A tryptophan in a loop beside a patch of beta strands marks the binding site on our target, a DUF2007 domain-containing protein from Chloroflexota. The binder is a helical miniprotein of 81 residues. Every structure here is a computed model, and every verdict on binding is a prediction rather than a measurement.

Target sequence: MWIEITKAPNLMVAEIWKELFDAEGVTAFIVPDTTDWEGVSEQQPRRVLVPMDKKHVAEEVMRKL

Starting binder: SREEVHNAYVLKAYSEAVEEGLTKEDAIDVLTDAQLERIAQLAERVKRDPEMAARLGGLGYSREIFEGFLEFLEMVIKKVQ

Backbone model:
């Protein structure tokens, strides 16, 4: 089961989160935060998801900021 | 078309999910109900339009990725019904 751990305002911020999670052994997946994907650019918001069983590790990563 | 661009993005996202080790069930689980409904709606177009399916298949993904993507779309259609 995967959960949305955070939203990011654009792809660049989402990828930074993914790198921080990867460094702590948390796999993260990024999807657009929209229902229509025909106009998605790097500037549009993203959802960042992690496995539920890594939720607490991911939350600790976010707190270190 | 806008429908084709949307379906091309879904294919791209599916290939990324496979690269990250997500199952098709995981790929469904990362999407909201609203996103799944939209994907299912436009997936019906891929099923009934062989030219669109052929254009998507010509985007440079492996046969395994593209065949898995079509199976994923079927799963999404059934999930939403």
């Amino acid at each position: 089961m995967w959960i949305e751990i955070t939203k990011a305002p654009n792809l660049m911020v989402a990828e930074i989160w993914k790198e921080l999670f990867d460094a702590e052994g948390v796999t993260a997946f990024i999807v657009p935060d929209t229902t229509d994907w025909e106009g998605v650019s790097e500037q549009q918001p993203r959802r960042v998801l992690v496995p539920m069983d890594k939720k607490h590790v991911a939350e600790e990563v976010m707190r270190k900021l | 078309s806008r429908e084709e661009v949307h379906n091309a993005y879904v294919l791209k996202a599916y290939s990324e999910a496979v690269e990250e080790g997500l199952t098709k069930e995981d790929a469904i689980d990362v999407l909201t109900d609203a996103q799944l409904e939209r994907i299912a709606q436009l997936a019906e177009r891929v099923k009934r339009d062989p030219e669109m399916a052929a254009r998507l298949g010509g985007l440079g993904y492996s046969r395994e990725i593209f065949e898995g993507f079509l199976e994923f779309l079927e799963m999404v259609i059934k999930k939403v019904q």

The target's loop presents that tryptophan, Trp37, between Asp36 and Glu38, while its strands offer Trp2, Phe29, Arg47 and Leu49. The binder's first helix spans both regions, its second lies against the strands, and its third reaches the loop. Each mutant is made from, and compared with, the current lead, initially the starting binder.

## Mutant 1: V5T+R38A

Problem: Predict the consequence of V5T+R38A for target engagement.

Solution: Much weaker engagement is predicted. Binder Val5 normally rests against target Glu38, and binder Arg38 forms a salt bridge with target Asp36. The mutant cannot be placed reliably. Losing the charge pair is a plausible cause, though the more polar threonine may contribute.

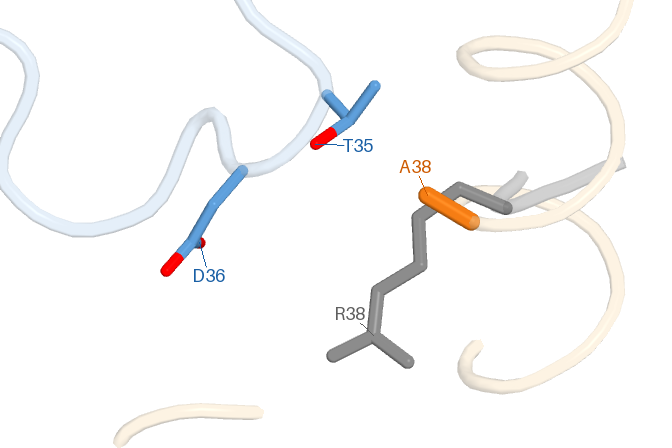
R38A beside target Thr35 and Asp36, with the old side chain gray, the new one orange and target residues blue. The close-ups each come from a single predicted structure, whose polar contacts are dashed; only those that persist from model to model count as bonds in the text.

## Mutant 2: L42G

Problem: Predict the direction in which L42G shifts affinity.

Solution: Upward; predicted affinity rises, and this becomes the current lead. Position 42, in helix 3, makes no lasting target contact with either residue, but binder Ile39 now meets target Trp37. Removing the leucine may give that neighbor room to settle.

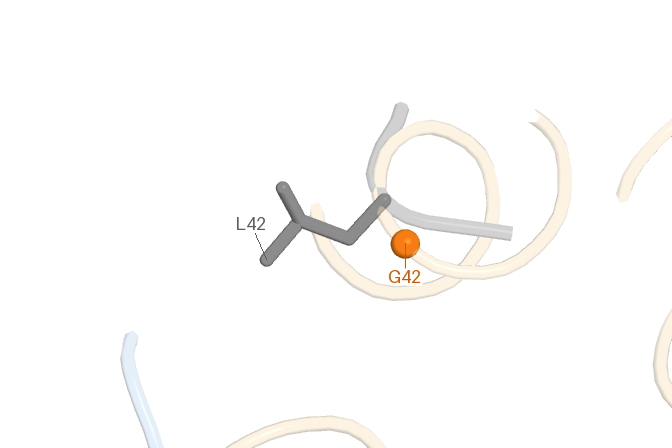
L42G, with no target residue near enough to show.

## Mutant 3: D29P+R38W

Problem: Is binding enhanced by D29P+R38W?

Solution: No, predicted binding is greatly diminished, and no convincing complex emerges. Binder Asp29 touches target Met1 and hydrogen-bonds to the Trp2 backbone, while binder Arg38 lies against target Thr35 and pairs with Asp36. Neither replacement offers the same polar chemistry, and proline may also distort helix 2.

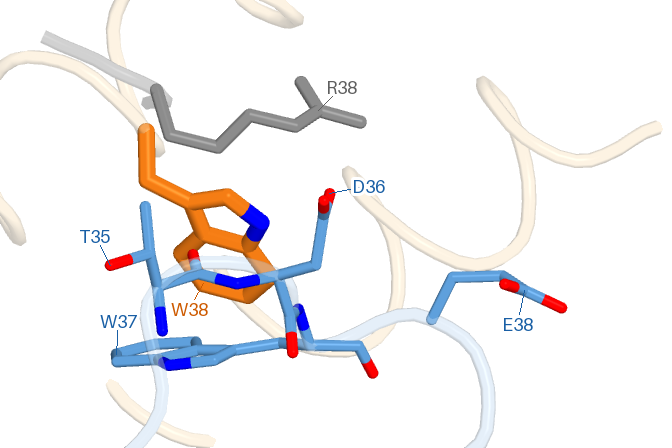
R38W overlaid on the current lead's pose, near target Thr35, Asp36, Trp37 and Glu38.

## Mutant 4: E16F+Q35F

Problem: Is E16F+Q35F better, worse or the same as the current lead?

Solution: Far worse, by prediction, with no dependable binding position. Binder Glu16 leans on target Phe29, and binder Gln35 hydrogen-bonds to target Arg47 and the backbone of Pro32 and Thr34. A phenyl ring cannot make those bonds, so Q35F is a suspect, although neither mutation is tested alone.

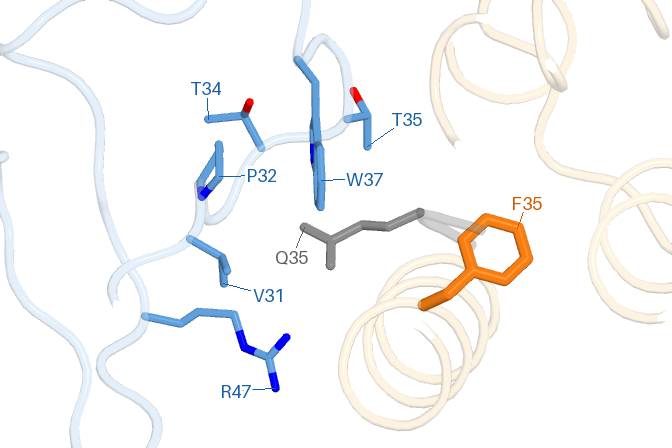
Q35F among target Pro32, Thr34, Trp37 and Arg47.

## Mutant 5: Y9L+I39F

Problem: What does Y9L+I39F do to target engagement?

Solution: Engagement is expected to weaken sharply. Binder Tyr9 spans target Pro32, Trp37 and Val40, whereas leucine reaches only Trp37. Binder Phe39 still touches that tryptophan, but binder His6 and Val10 lose it. A smaller residue on helix 1 and a larger one on helix 3 may together upset the fit around the loop.

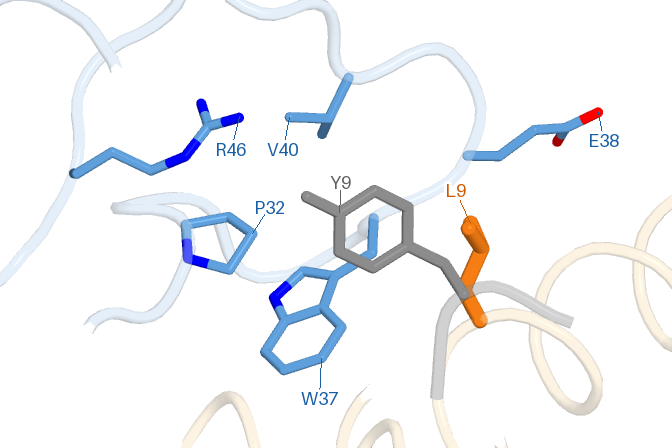
Y9L with target Pro32, Trp37, Glu38, Val40 and Arg46.

## Mutant 6: E20A

Problem: In which direction does E20A shift affinity?

Solution: Neither; predicted affinity is about unchanged, and the current lead stays. Binder Glu20 pairs with target Lys18 and contacts Phe29, while alanine only grazes the surface. Binder Asp26 and Asp29 also lose their hydrogen bonds to target Trp2. The salt bridge seems dispensable, perhaps because water competes for those charges.

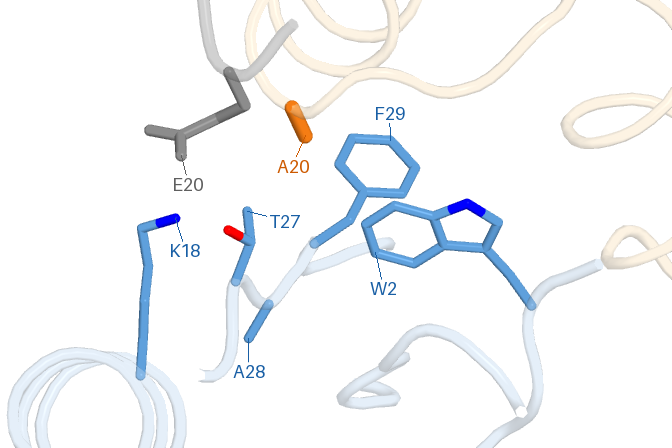
E20A near target Trp2, Lys18 and Phe29.

## Mutant 7: A27L+R45V

Problem: Does A27L+R45V enhance binding?

Solution: Yes, modeled binding is enhanced, and both mutations join L42G in the current lead. Binder Leu27 reaches from helix 2 to target Phe29, where alanine had no stable contact. Position 45 stays off the target, and binder Arg38 trades packing against target Asp36 for a salt bridge to Glu38. Covering the aromatic ring plausibly helps, but the two mutations cannot be credited separately.

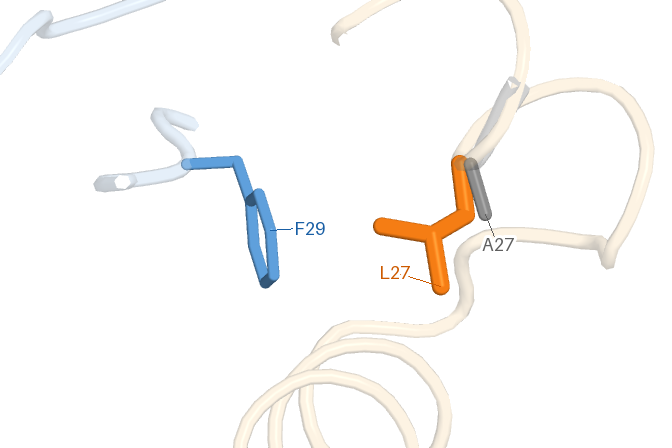
A27L beside target Phe29.

## Mutant 8: H6F

Problem: Is H6F better, worse or the same as the current lead?

Solution: It is predicted to be about the same, and is not kept. Binder His6 contacts target Asp36 and Trp37; phenylalanine contacts Trp37 and Glu38 instead. Binder Arg38 loses its salt bridge to target Asp36, so gains and losses may cancel.

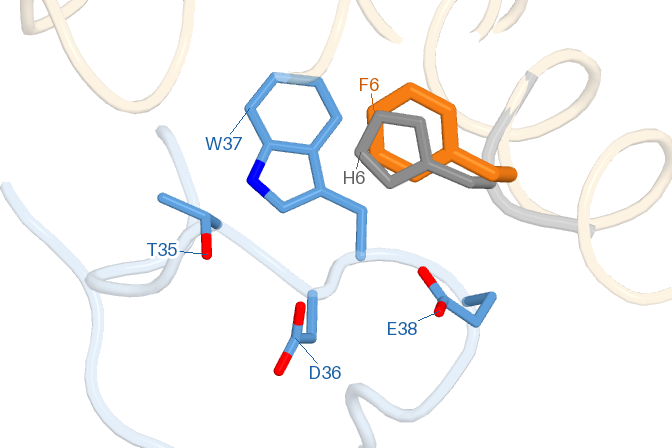
H6F alongside target Thr35, Asp36, Trp37 and Glu38.

## Mutant 9: D26V

Problem: Predict how D26V affects target engagement.

Solution: Weaker engagement is expected. Binder Asp26 both touches target Trp2 and hydrogen-bonds to it. Valine keeps only the touch. The missing bond may matter, but E20A loses it without penalty, so valine's poor fit to this helical position is another possibility.

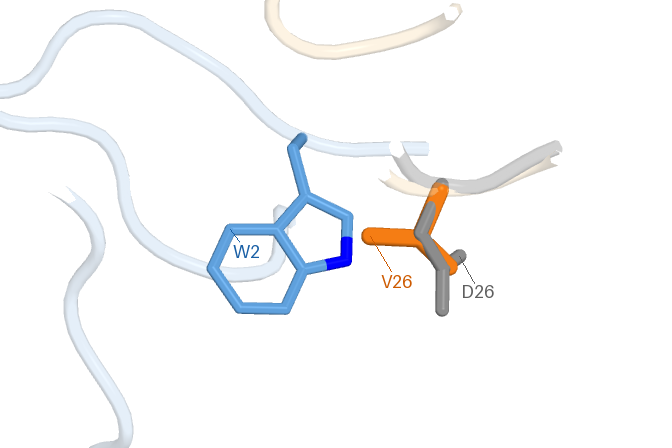
D26V next to target Trp2.

## Mutant 10: L31V+I39S

Problem: Which way does L31V+I39S move affinity?

Solution: Downward; computed affinity drops steeply, and the binder's placement becomes uncertain. In the current lead, loop residue Leu31 sits against target Trp37, which binder Ile39 now only brushes. Shortening both side chains, and making one polar, probably erodes the tryptophan's hydrophobic surroundings.

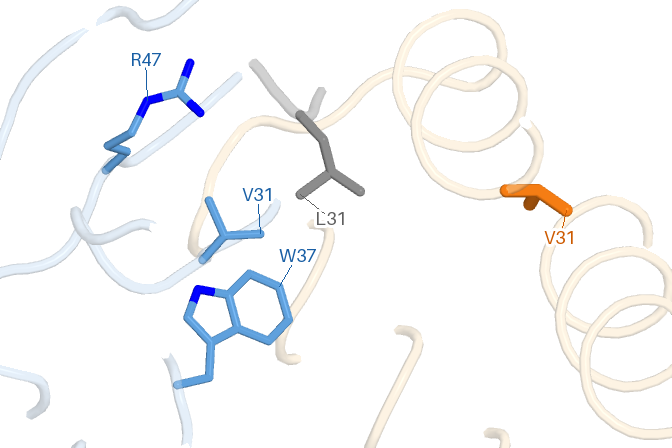
L31V superimposed on the current lead's pose, with target Val31, Trp37 and Arg47.

## Mutant 11: A43G+V46A

Problem: Is binding enhanced by A43G+V46A?

Solution: No, it is predicted to be much diminished. Neither helix 3 position holds a target contact before or after, yet the binder shifts. Its Tyr9 leaves target Pro32 and Val40, and its Asp26 loses the bond to target Trp2. Smaller side chains and a flexible glycine may weaken the structure behind the interface.

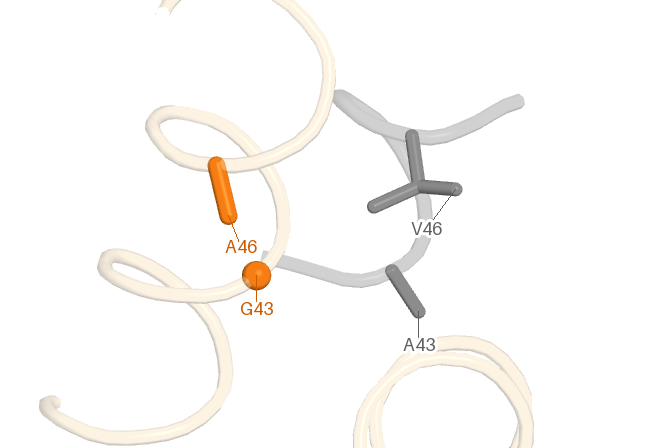
A43G+V46A, with no target residue close enough to draw.

## Mutant 12: H6F+Q35E

Problem: Is H6F+Q35E better, worse or the same as the current lead?

Solution: Far worse in the prediction, which finds no trustworthy arrangement. H6F alone is roughly neutral, pointing to Q35E. Binder Gln35 hydrogen-bonds to target Arg47 and the backbone of Pro32 and Thr34. Glutamate has nearly the same shape but cannot donate hydrogen bonds to backbone carbonyls, which probably outweighs any attraction to the arginine.

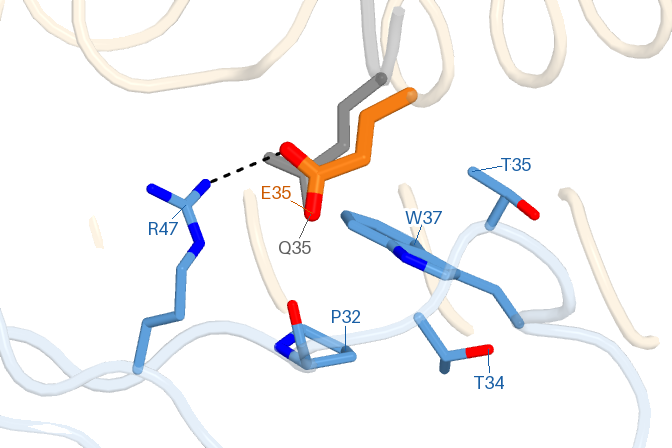
Q35E amid target Pro32, Thr34, Thr35, Trp37 and Arg47.

## Mutant 13: D29E+G68K

Problem: Predict the consequence of D29E+G68K for engagement.

Solution: Much weaker engagement is computed. Binder Glu29 retains contact with target Met1 but lacks aspartate's bond to the Trp2 backbone. Binder Asp26 loses its bond too, and binder Glu16 and Val30 part from target Phe29. The longer acid may fit badly, or Lys68, off the interface in helix 5, may disturb the fold.

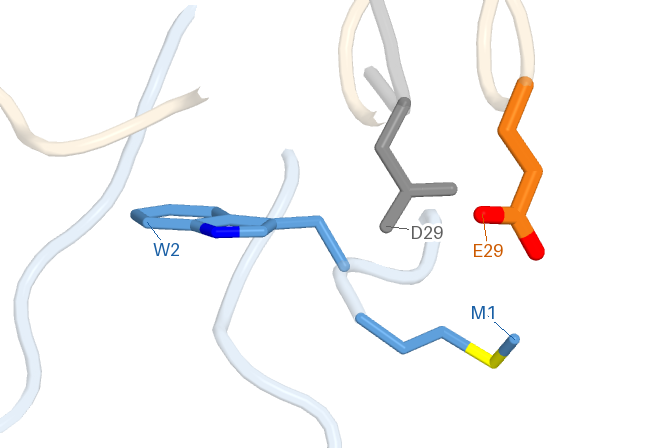
D29E beside target Met1 and Trp2.

## Mutant 14: E16I+A34N

Problem: Predict the direction in which E16I+A34N shifts affinity.

Solution: Downward; predicted affinity falls a long way. Binder position 16 still contacts target Phe29, and position 34 still skims target Thr35. The contacts do not explain this result.

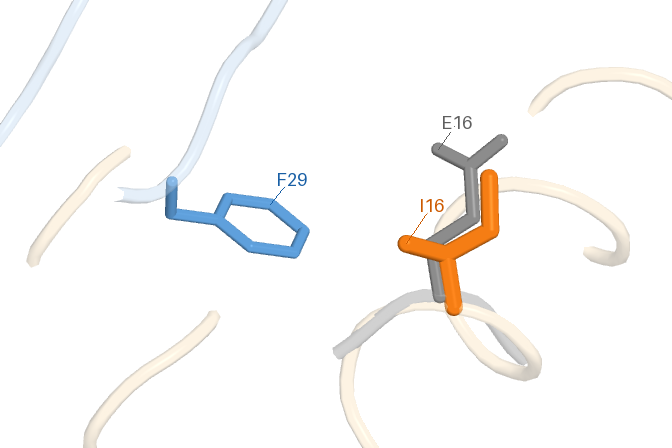
E16I next to target Phe29.

## Mutant 15: A13V+E20A

Problem: Does A13V+E20A enhance binding?

Solution: Yes, predicted binding is enhanced, and both mutations enter the current lead. Binder Ala13 scarcely reaches target Phe29 and Trp37, whereas valine nestles against both. Binder Ala20 gives up the salt bridge to target Lys18 and meets Phe29. Since E20A alone is neutral in an earlier lead, Val13 probably drives the gain by filling space between the rings. This comes despite lost contacts, including binder His6 with target Trp37 and the bond from binder Asp26 to target Trp2.

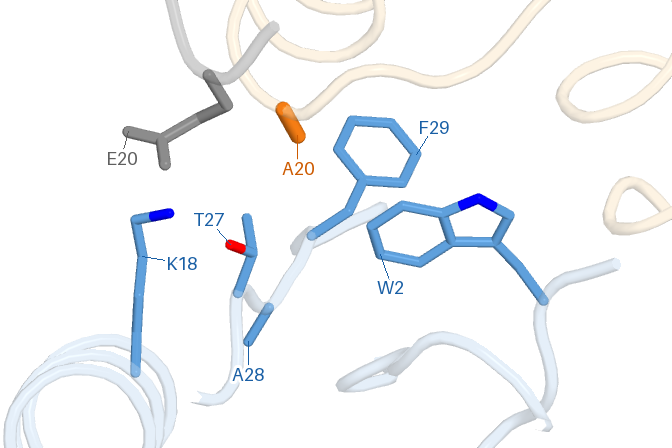
E20A with target Trp2, Lys18, Thr27, Ala28 and Phe29.

## Mutant 16: D26I+Q35W

Problem: Is D26I+Q35W better, worse or the same as the current lead?

Solution: It is predicted to be far worse, with no well-defined complex. Binder Asp26 lies against target Trp2, and binder Gln35 bonds to the target backbone at Pro32 and Thr34. A bulky tryptophan is unlikely to reproduce those bonds, and isoleucine resembles the unfavorable valine at position 26, so both may contribute.

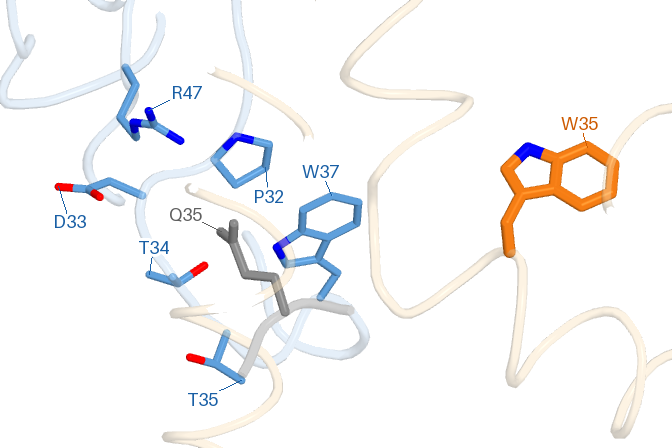
Q35W overlaid on the current lead's pose, near target Pro32, Thr34, Trp37 and Arg47.

## What the target wants

The best design is mutant 15, which carries A13V+E20A+A27L+L42G+R45V and is predicted to bind far better than the start.

Final sequence: SREEVHNAYVLKVYSEAVEAGLTKEDLIDVLTDAQLERIAQGAEVVKRDPEMAARLGGLGYSREIFEGFLEFLEMVIKKVQ

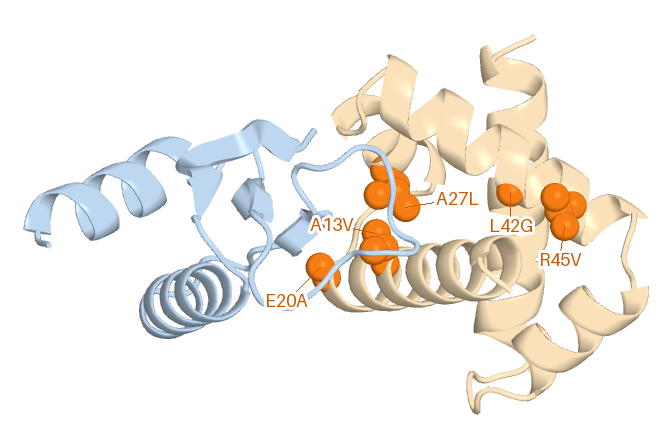
The final complex, with the target pale blue, the binder pale orange and side chains that differ from the start as orange spheres.

The predictions favor hydrophobic cover for the target's aromatic rings. Binder Tyr9, Val10, Val13, Leu31 and Ile39 surround target Trp37, with the tyrosine also reaching target Pro32 and Val40 and hydrogen-bonding to Arg46. Binder Val13, Ala17, Ala20, Leu22 and Leu27 cover target Phe29, while binder Leu22, Asp26 and Val30 meet target Trp2.

Among the binder's polar positions, they favor glutamine at 35 to bond with the target backbone, arginine at 38 to face the acidic loop, and aspartates at 26 and 29, though most of this evidence comes from paired mutations. Positions 6 and 20 are more tolerant.

They disfavor aromatic or acidic replacements for binder Gln35, beta-branched residues at 26, and combinations that shrink Tyr9 or Leu31. Trimming helix 3 calls for care: glycine at 42 improves predicted binding, but cutting back positions 43 and 46 together is best avoided.